The target is a gp53-like domain-containing protein from Enterobacteriaceae.

Target sequence: MSSFASTLNMPGVARFPGGFKLMWVLGNTNSSGAADVVFPTSFDVFGLGAVVIERNPYAWGAGISNTWAIQLSTLTKTGVQAICRADNGSQISAVENAGCIVFVWGK

Starting binder sequence: MSIEELKEAAEAVLEFIESQIEELEEAEEKGDPKALEALADEFSGSDDESGNILKALKKLKRQVQARIKLWEEEQ

Predicted complex (target, then binder):
Amino acid sequence: MSSFASTLNMPGVARFPGGFKLMWVLGNTNSSGAADVVFPTSFDVFGLGAVVIERNPYAWGAGISNTWAIQLSTLTKTGVQAICRADNGSQISAVENAGCIVFVWGK
Amino acid sequence: MSIEELKEAAEAVLEFIESQIEELEEAEEKGDPKALEALADEFSGSDDESGNILKALKKLKRQVQARIKLWEEEQ
């Protein structure tokens, strides 16, 4: 089984006994701040969970941070939606073209 | 596939995630800049989800552990 940290290709798939998979995939948000992430391969049965992180925290403006959330209700065999909002200390707004990495597992 | 087989298979996923966390923590300790690009945390504390693969893997670990516990309770 390949090491994620030493052999990471993006996107990627690790396969496990019982048909389990762990996948990692890049996404970018649309004008609504939603990244509709498509997995490199399909789960056979279901997705079980996902997490999301920011890909480019160095590109944030001063005093601004992006926050990310997985919309678990959108998790299917083939994809999931991640949502990004910018917080400048006063307002929270949608972020277009924000980059993320999604990790997803299931079988 | 039995609950026991599902649990055992999910433990393989958990072991993989744990090995990646250990590798990244070692790289962070040694200051390896390539391994640390995804670990950078300019604006967030250690519990923030932004820009940190190590934090993401720890959250994923908890999800897998929670699923395994759920399956244990169904036995």

Every structure and binding outcome here is a computational prediction, not a measurement.

How does predicted affinity change when the starting binder is edited from A to P at position 56?

Prediction: It falls sharply, and the starting design remains the current lead. A56, in the binder's third helix, rests against target F103. The candidate cannot be placed reliably, plausibly because proline disrupts that helix.

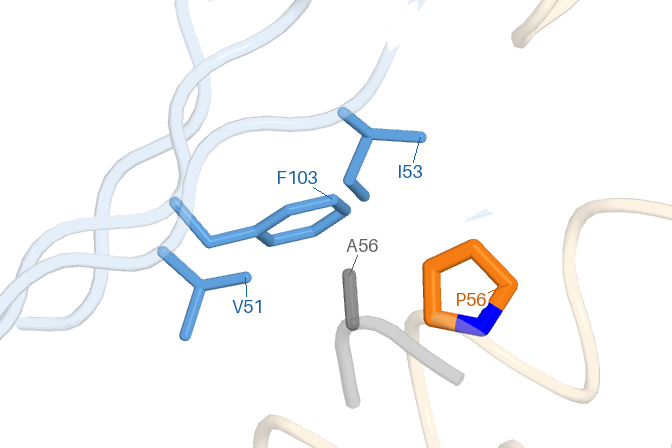
A to P at position 56 near target V51, I53 and F103, with the old side chain gray, the new one orange and target residues blue. The close-ups each come from a single predicted structure, whose polar contacts are dashed; the text goes by what most predictions agree on, which may be fewer bonds.

Would you expect Q to M at position 63, with R to Q at position 67, to destabilise the complex?

Prediction: Yes, probably severely, so neither is kept. Binder Q63 touches target G49 and hydrogen-bonds to the A50 backbone, while binder R67 lies against target L48 and W105. No dependable complex emerges, and this pair alone cannot assign blame.

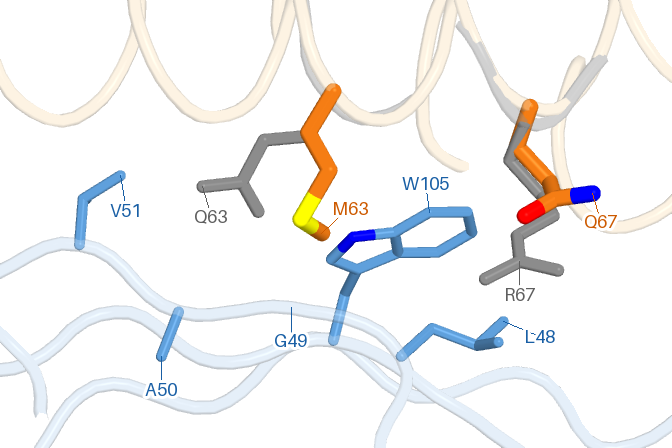
Edits at positions 63 and 67, overlaid on the earlier pose, near target L48, A50 and W105.

What's the verdict on Q to M at position 63 alone?

Prediction: Neutral. Modelled binding is about the same, and the current lead stands. Methionine gives up the hydrogen bond but nestles against target G49 and A50. That bond seems dispensable, which implicates the loss of binder R67 in the previous candidate, alone or in combination.

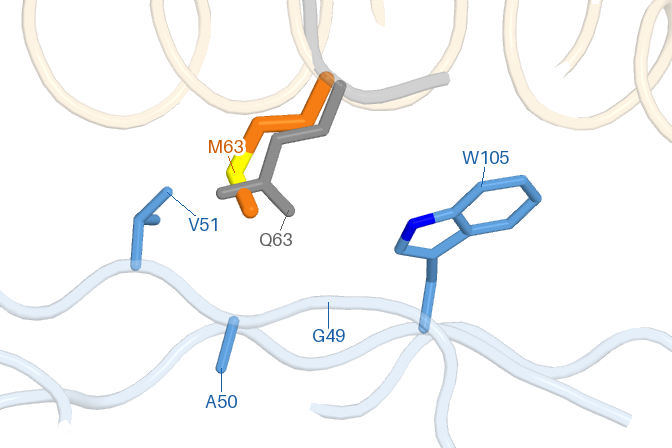
Q to M at position 63 near target G49, A50 and W105.

Describe the change in predicted affinity from V to N at position 64.

Prediction: It drops steeply, and valine stays. Binder V64 sits against target W105, whereas the candidate finds no reliable placement. A polar amide probably suits this aromatic surface poorly.

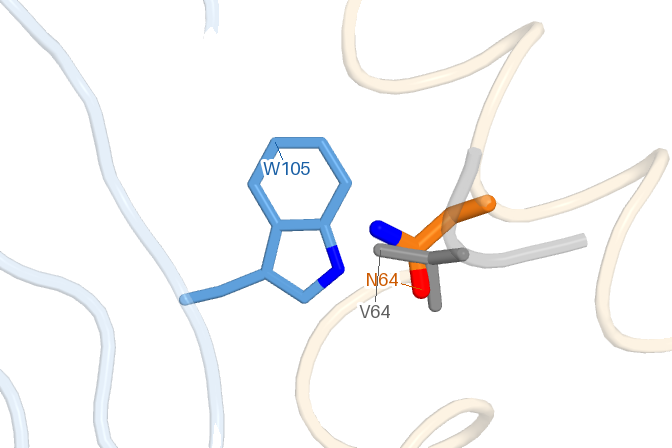
V to N at position 64 near target W105.

Would you expect E to V at position 49 to destabilise the complex?

Prediction: No, it is likely stabilised, and this candidate becomes the current lead. Binder E49 grazes target E54, so removing its charge may relieve repulsion. Valine makes no lasting contact itself, but binder L39 and F43 reach target L8 and I101, and binder N52 hydrogen-bonds to the target's E54 backbone.

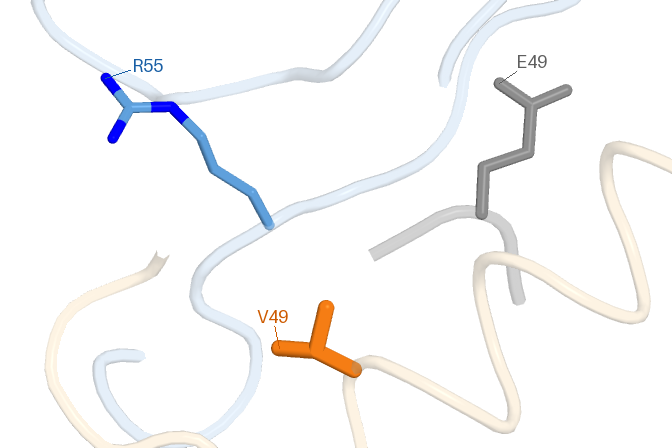
E to V at position 49, with the old binder overlaid on the new pose, near target R55.

What's the verdict on Q to V at position 20, with E to D at position 23?

Prediction: Neutral, with little change in expected binding, so neither is adopted. In the first helix, binder Q20 loses its hydrogen bond to the target's F4 backbone, and position 23 stops brushing target M1 and S2. These contacts appear expendable.

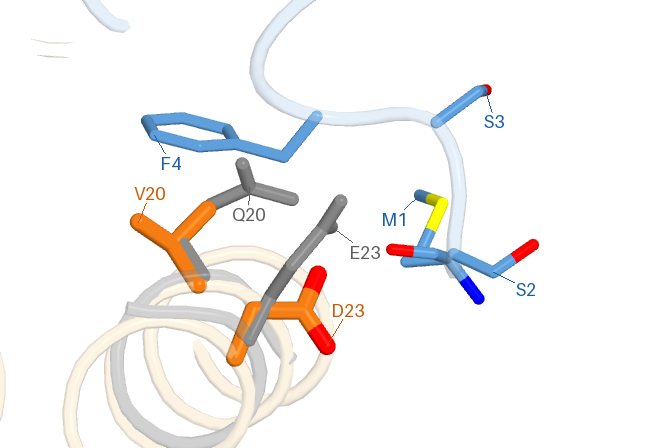
Edits at positions 20 and 23 near target M1, S2, S3 and F4.

How does predicted affinity respond to A to L at position 10?

Prediction: It holds roughly steady, and alanine stays. Binder A10 only skims target F20, while leucine reaches both F20 and W105. Binder L60 loses W105, however, so the extra bulk may merely redistribute packing.

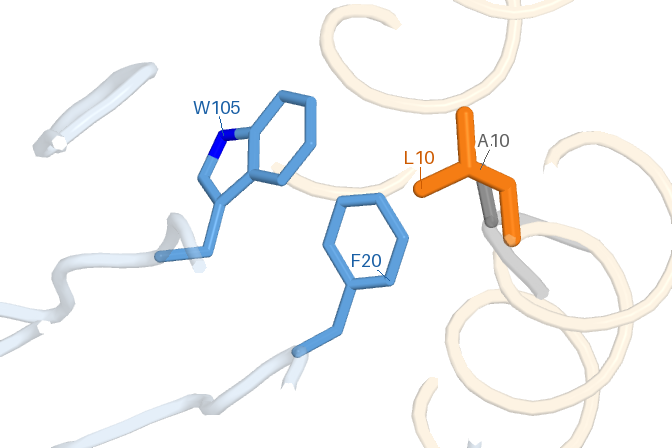
A to L at position 10 near target F20 and W105.

Would you expect I to Y at position 53, with A to Y at position 56, to destabilise the complex?

Prediction: Yes, probably greatly, and both are dropped. Both original residues meet target F103, and binder A56 also touches target I53. The candidate has no convincing placement, perhaps because the rings overcrowd this patch.

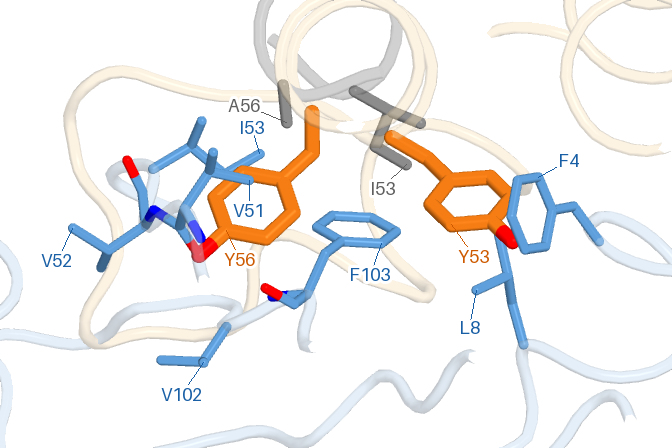
Tyrosine edits at positions 53 and 56, overlaid on the earlier pose, near target V51, I53 and F103.

What's the verdict on F to Y at position 16, with S to G at position 44?

Prediction: Strongly favourable. Modelled binding improves greatly, making this the current lead. Binder Y16 keeps the phenylalanine's contacts with target F16 and L22 but loses A14. Loop residue G44 skims target L26, R55 and I101, where serine had no stable contact. The binder resettles, its F43 meeting target W24 and F103 and its E42 backbone hydrogen-bonding to W24. Glycine's flexibility may allow this, but neither edit is tested alone.

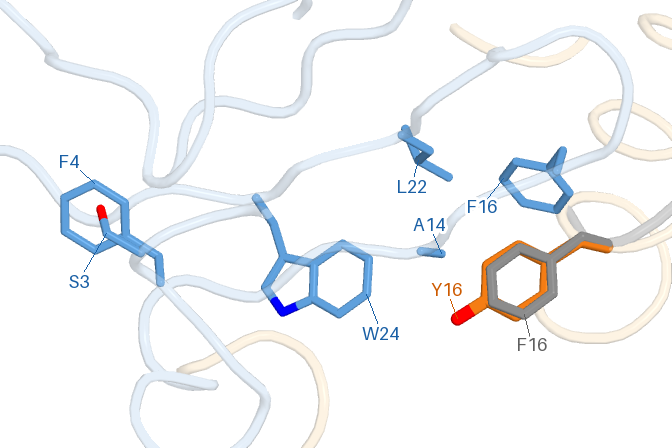
F to Y at position 16 near target A14, F16, L22 and W24.

Describe the change in predicted affinity from I to F at position 53.

Prediction: It falls sharply, so isoleucine stays. The ring keeps target F103 but trades target I53 for F4, and the hydrogen bonds from binder E42 and N52 vanish. Shape seems to matter here as well as hydrophobicity.

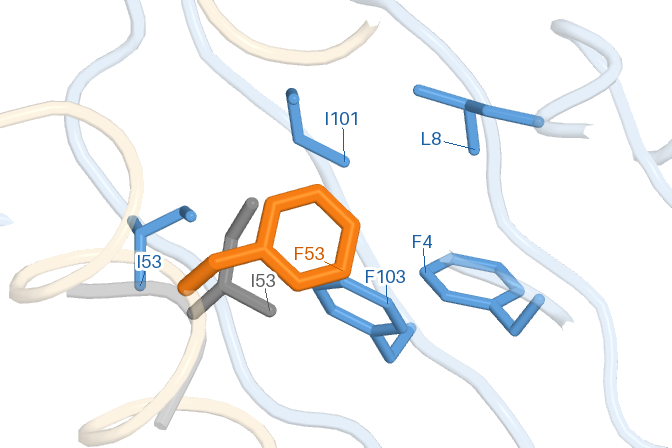
I to F at position 53 near target F4, I53 and F103.

Would you expect A to G at position 10, with A to I at position 56, to destabilise the complex?

Prediction: Yes, likely by a wide margin, and the current lead stands. Glycine loses target F20. Isoleucine reaches beyond target F103 to V51, V52, I53 and I101, but the binder moves and its first helix loses contacts with target P17. Added local contact need not mean a better fit.

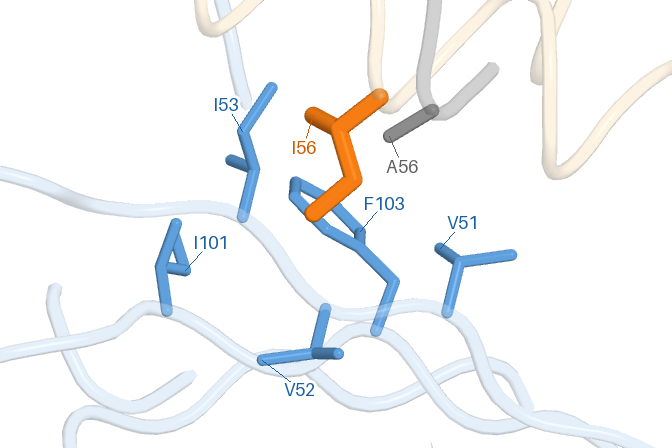
A to I at position 56 near target V51, I53, I101 and F103.

What's the verdict on F to R at position 43, with L to M at position 60?

Prediction: Unfavourable, with weaker expected binding, so neither is kept. Arginine abandons target W24 and F103 and approaches target R55, a like charge. Methionine keeps target V51 and F103 and adds neighbours including L22 and W105 as the binder repositions. Repulsion may contribute, though the edits are not separated.

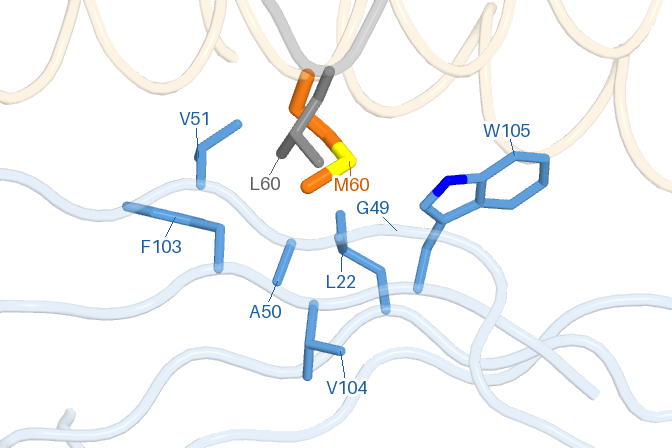
L to M at position 60 near target L22, V51, F103 and W105.

How does predicted affinity change with E to L at position 42 and I to E at position 53?

Prediction: It drops steeply, and both are discarded. The binder shifts, with L42 meeting target F4 and M10 in place of the backbone bond to W24. Binder E53 leaves target I53 and F103 for F4, plausibly because charge suits that nonpolar patch poorly.

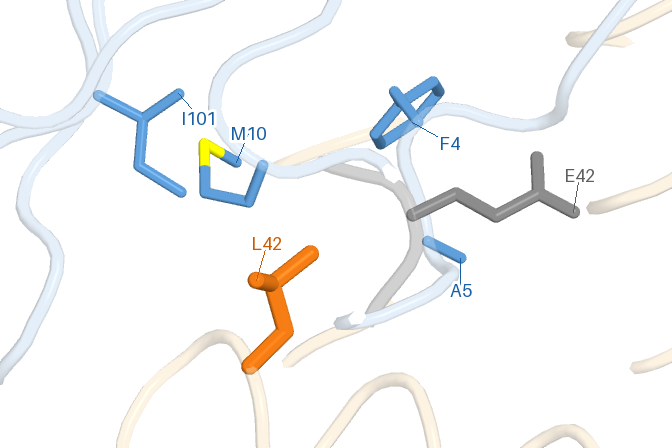
E to L at position 42, with the old binder overlaid on the new pose, near target F4 and M10.

Would you expect Y to I at position 16, with W to F at position 71, to destabilise the complex?

Prediction: Yes, probably severely, so the current lead stands. Binder Y16 lies against target F16 and L22, and binder W71 against target F20. Both side chains shrink and no trustworthy complex forms. Either edit could be responsible.

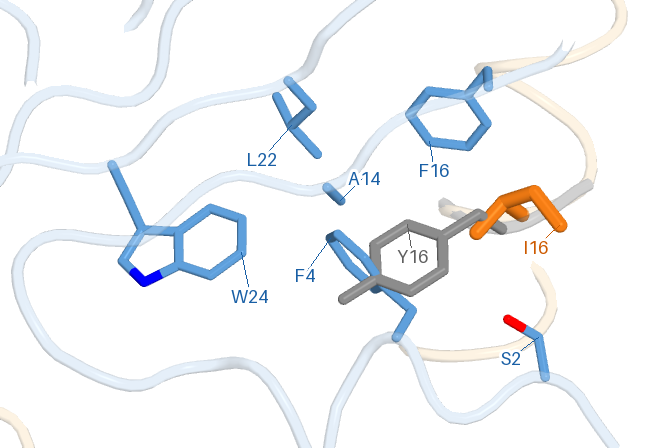
Y to I at position 16 near target F16, L22 and W24.

What's the verdict on A to V at position 12, with F to E at position 43?

Prediction: Very unfavourable. Modelled binding is much weaker, and neither is retained. Valine preserves the contact with target P17, but glutamate loses target W24 and F103 and only grazes Y58 as the binder moves. Losing the ring is the likelier cause, though unproven.

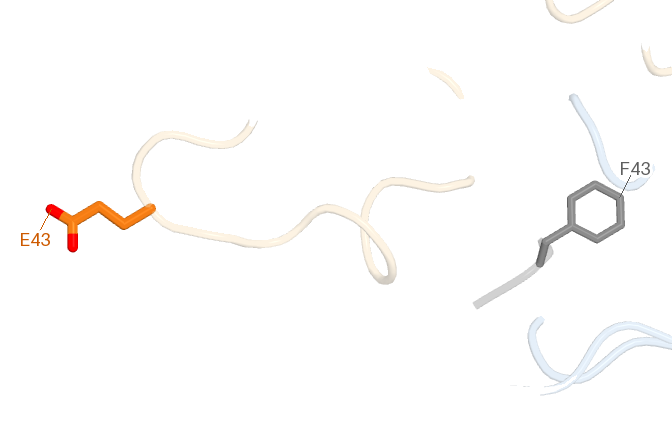
F to E at position 43, with the old binder overlaid on the new pose and no target residue close enough to draw.

Describe the change in predicted affinity from E to V at position 42, with A to V at position 56.

Prediction: It falls sharply, and both are dropped. Binder V42 meets target L8 and I101 but loses the bond to W24. Binder V56 adds target V51 and I53, while the binder shifts and its F43 leaves target W24 and F103. Crowding at position 56 may again contribute.

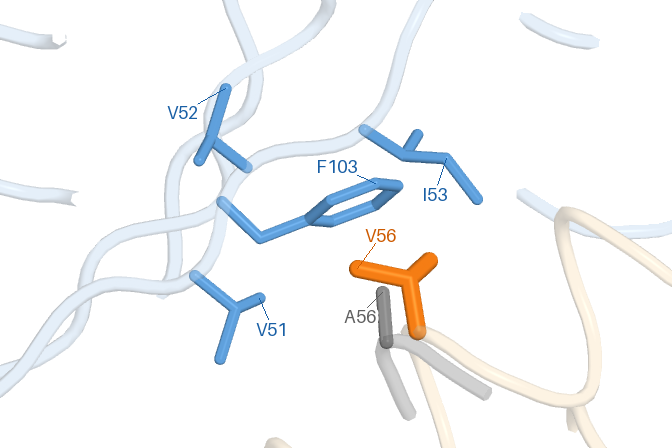
A to V at position 56 near target V51, I53 and F103.

Would you expect N to R at position 52 to destabilise the complex?

Prediction: No, stability likely stays about the same, and asparagine remains. Arginine keeps target I53 and swaps the hydrogen bond to the E54 backbone for contact with E54 and P57, apparently an even trade.

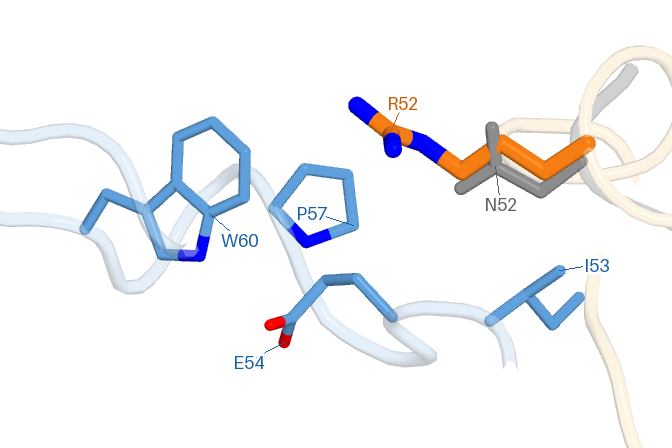
N to R at position 52 near target I53, E54 and P57.

What's the verdict on D to S at position 41, with W to Y at position 71?

Prediction: Favourable. Expected binding improves, and both edits are kept. Position 41 has no persistent target contact before or after, and tyrosine meets target F20 as tryptophan does. Binder L6 and L57 even lose contacts, so the contacts do not explain the gain.

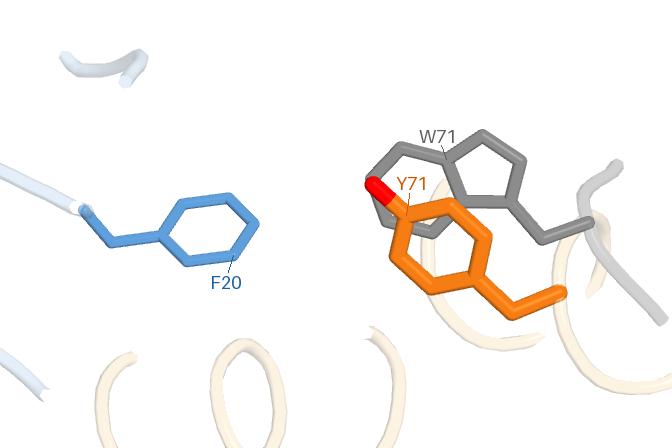
W to Y at position 71 near target F20.

This last candidate is the best overall, with a confidently modelled interface and much stronger predicted binding than the start. It carries Y16, S41, G44, V49 and Y71.

Final binder sequence: MSIEELKEAAEAVLEYIESQIEELEEAEEKGDPKALEALASEFGGSDDVSGNILKALKKLKRQVQARIKLYEEEQ

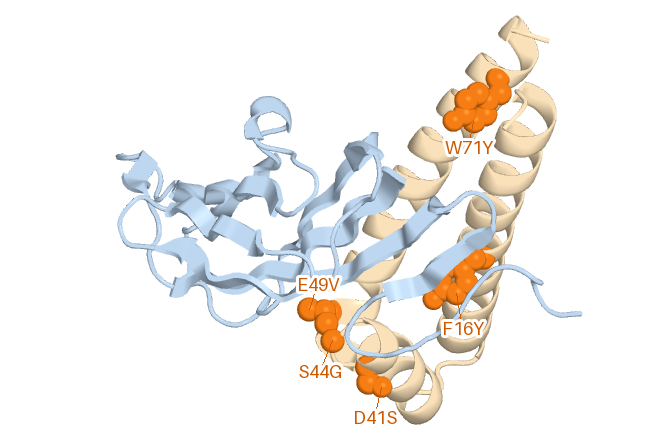
The final complex, with the target pale blue, the binder pale orange and side chains that differ from the start as orange spheres.

The predictions favour a closely fitted, mostly nonpolar face against the target's strands. Binder I53, A56 and L60 cover target F103, with isoleucine preferred at 53 and small alanine at 56. Against target W105, they favour nonpolar V64 and probably the long side chain of R67. Aromatic rings suit binder position 43, against target W24 and F103, position 16, against target F16 and L22, and position 71, against target F20. Binder A9, A10, A12 and V13 cover the target's F16, P17 and F20 patch. Uncharged V49 is favoured, as are G44 and S41 alongside their partner edits, while positions 10, 52 and 63 tolerate some change.

The predictions argue against proline at 56, a ring at 53 and a polar amide at 64. Less certainly, because the evidence comes from paired edits, they also disfavour bulk at 56, charge at 43 or 53, and replacing E42 with a nonpolar residue.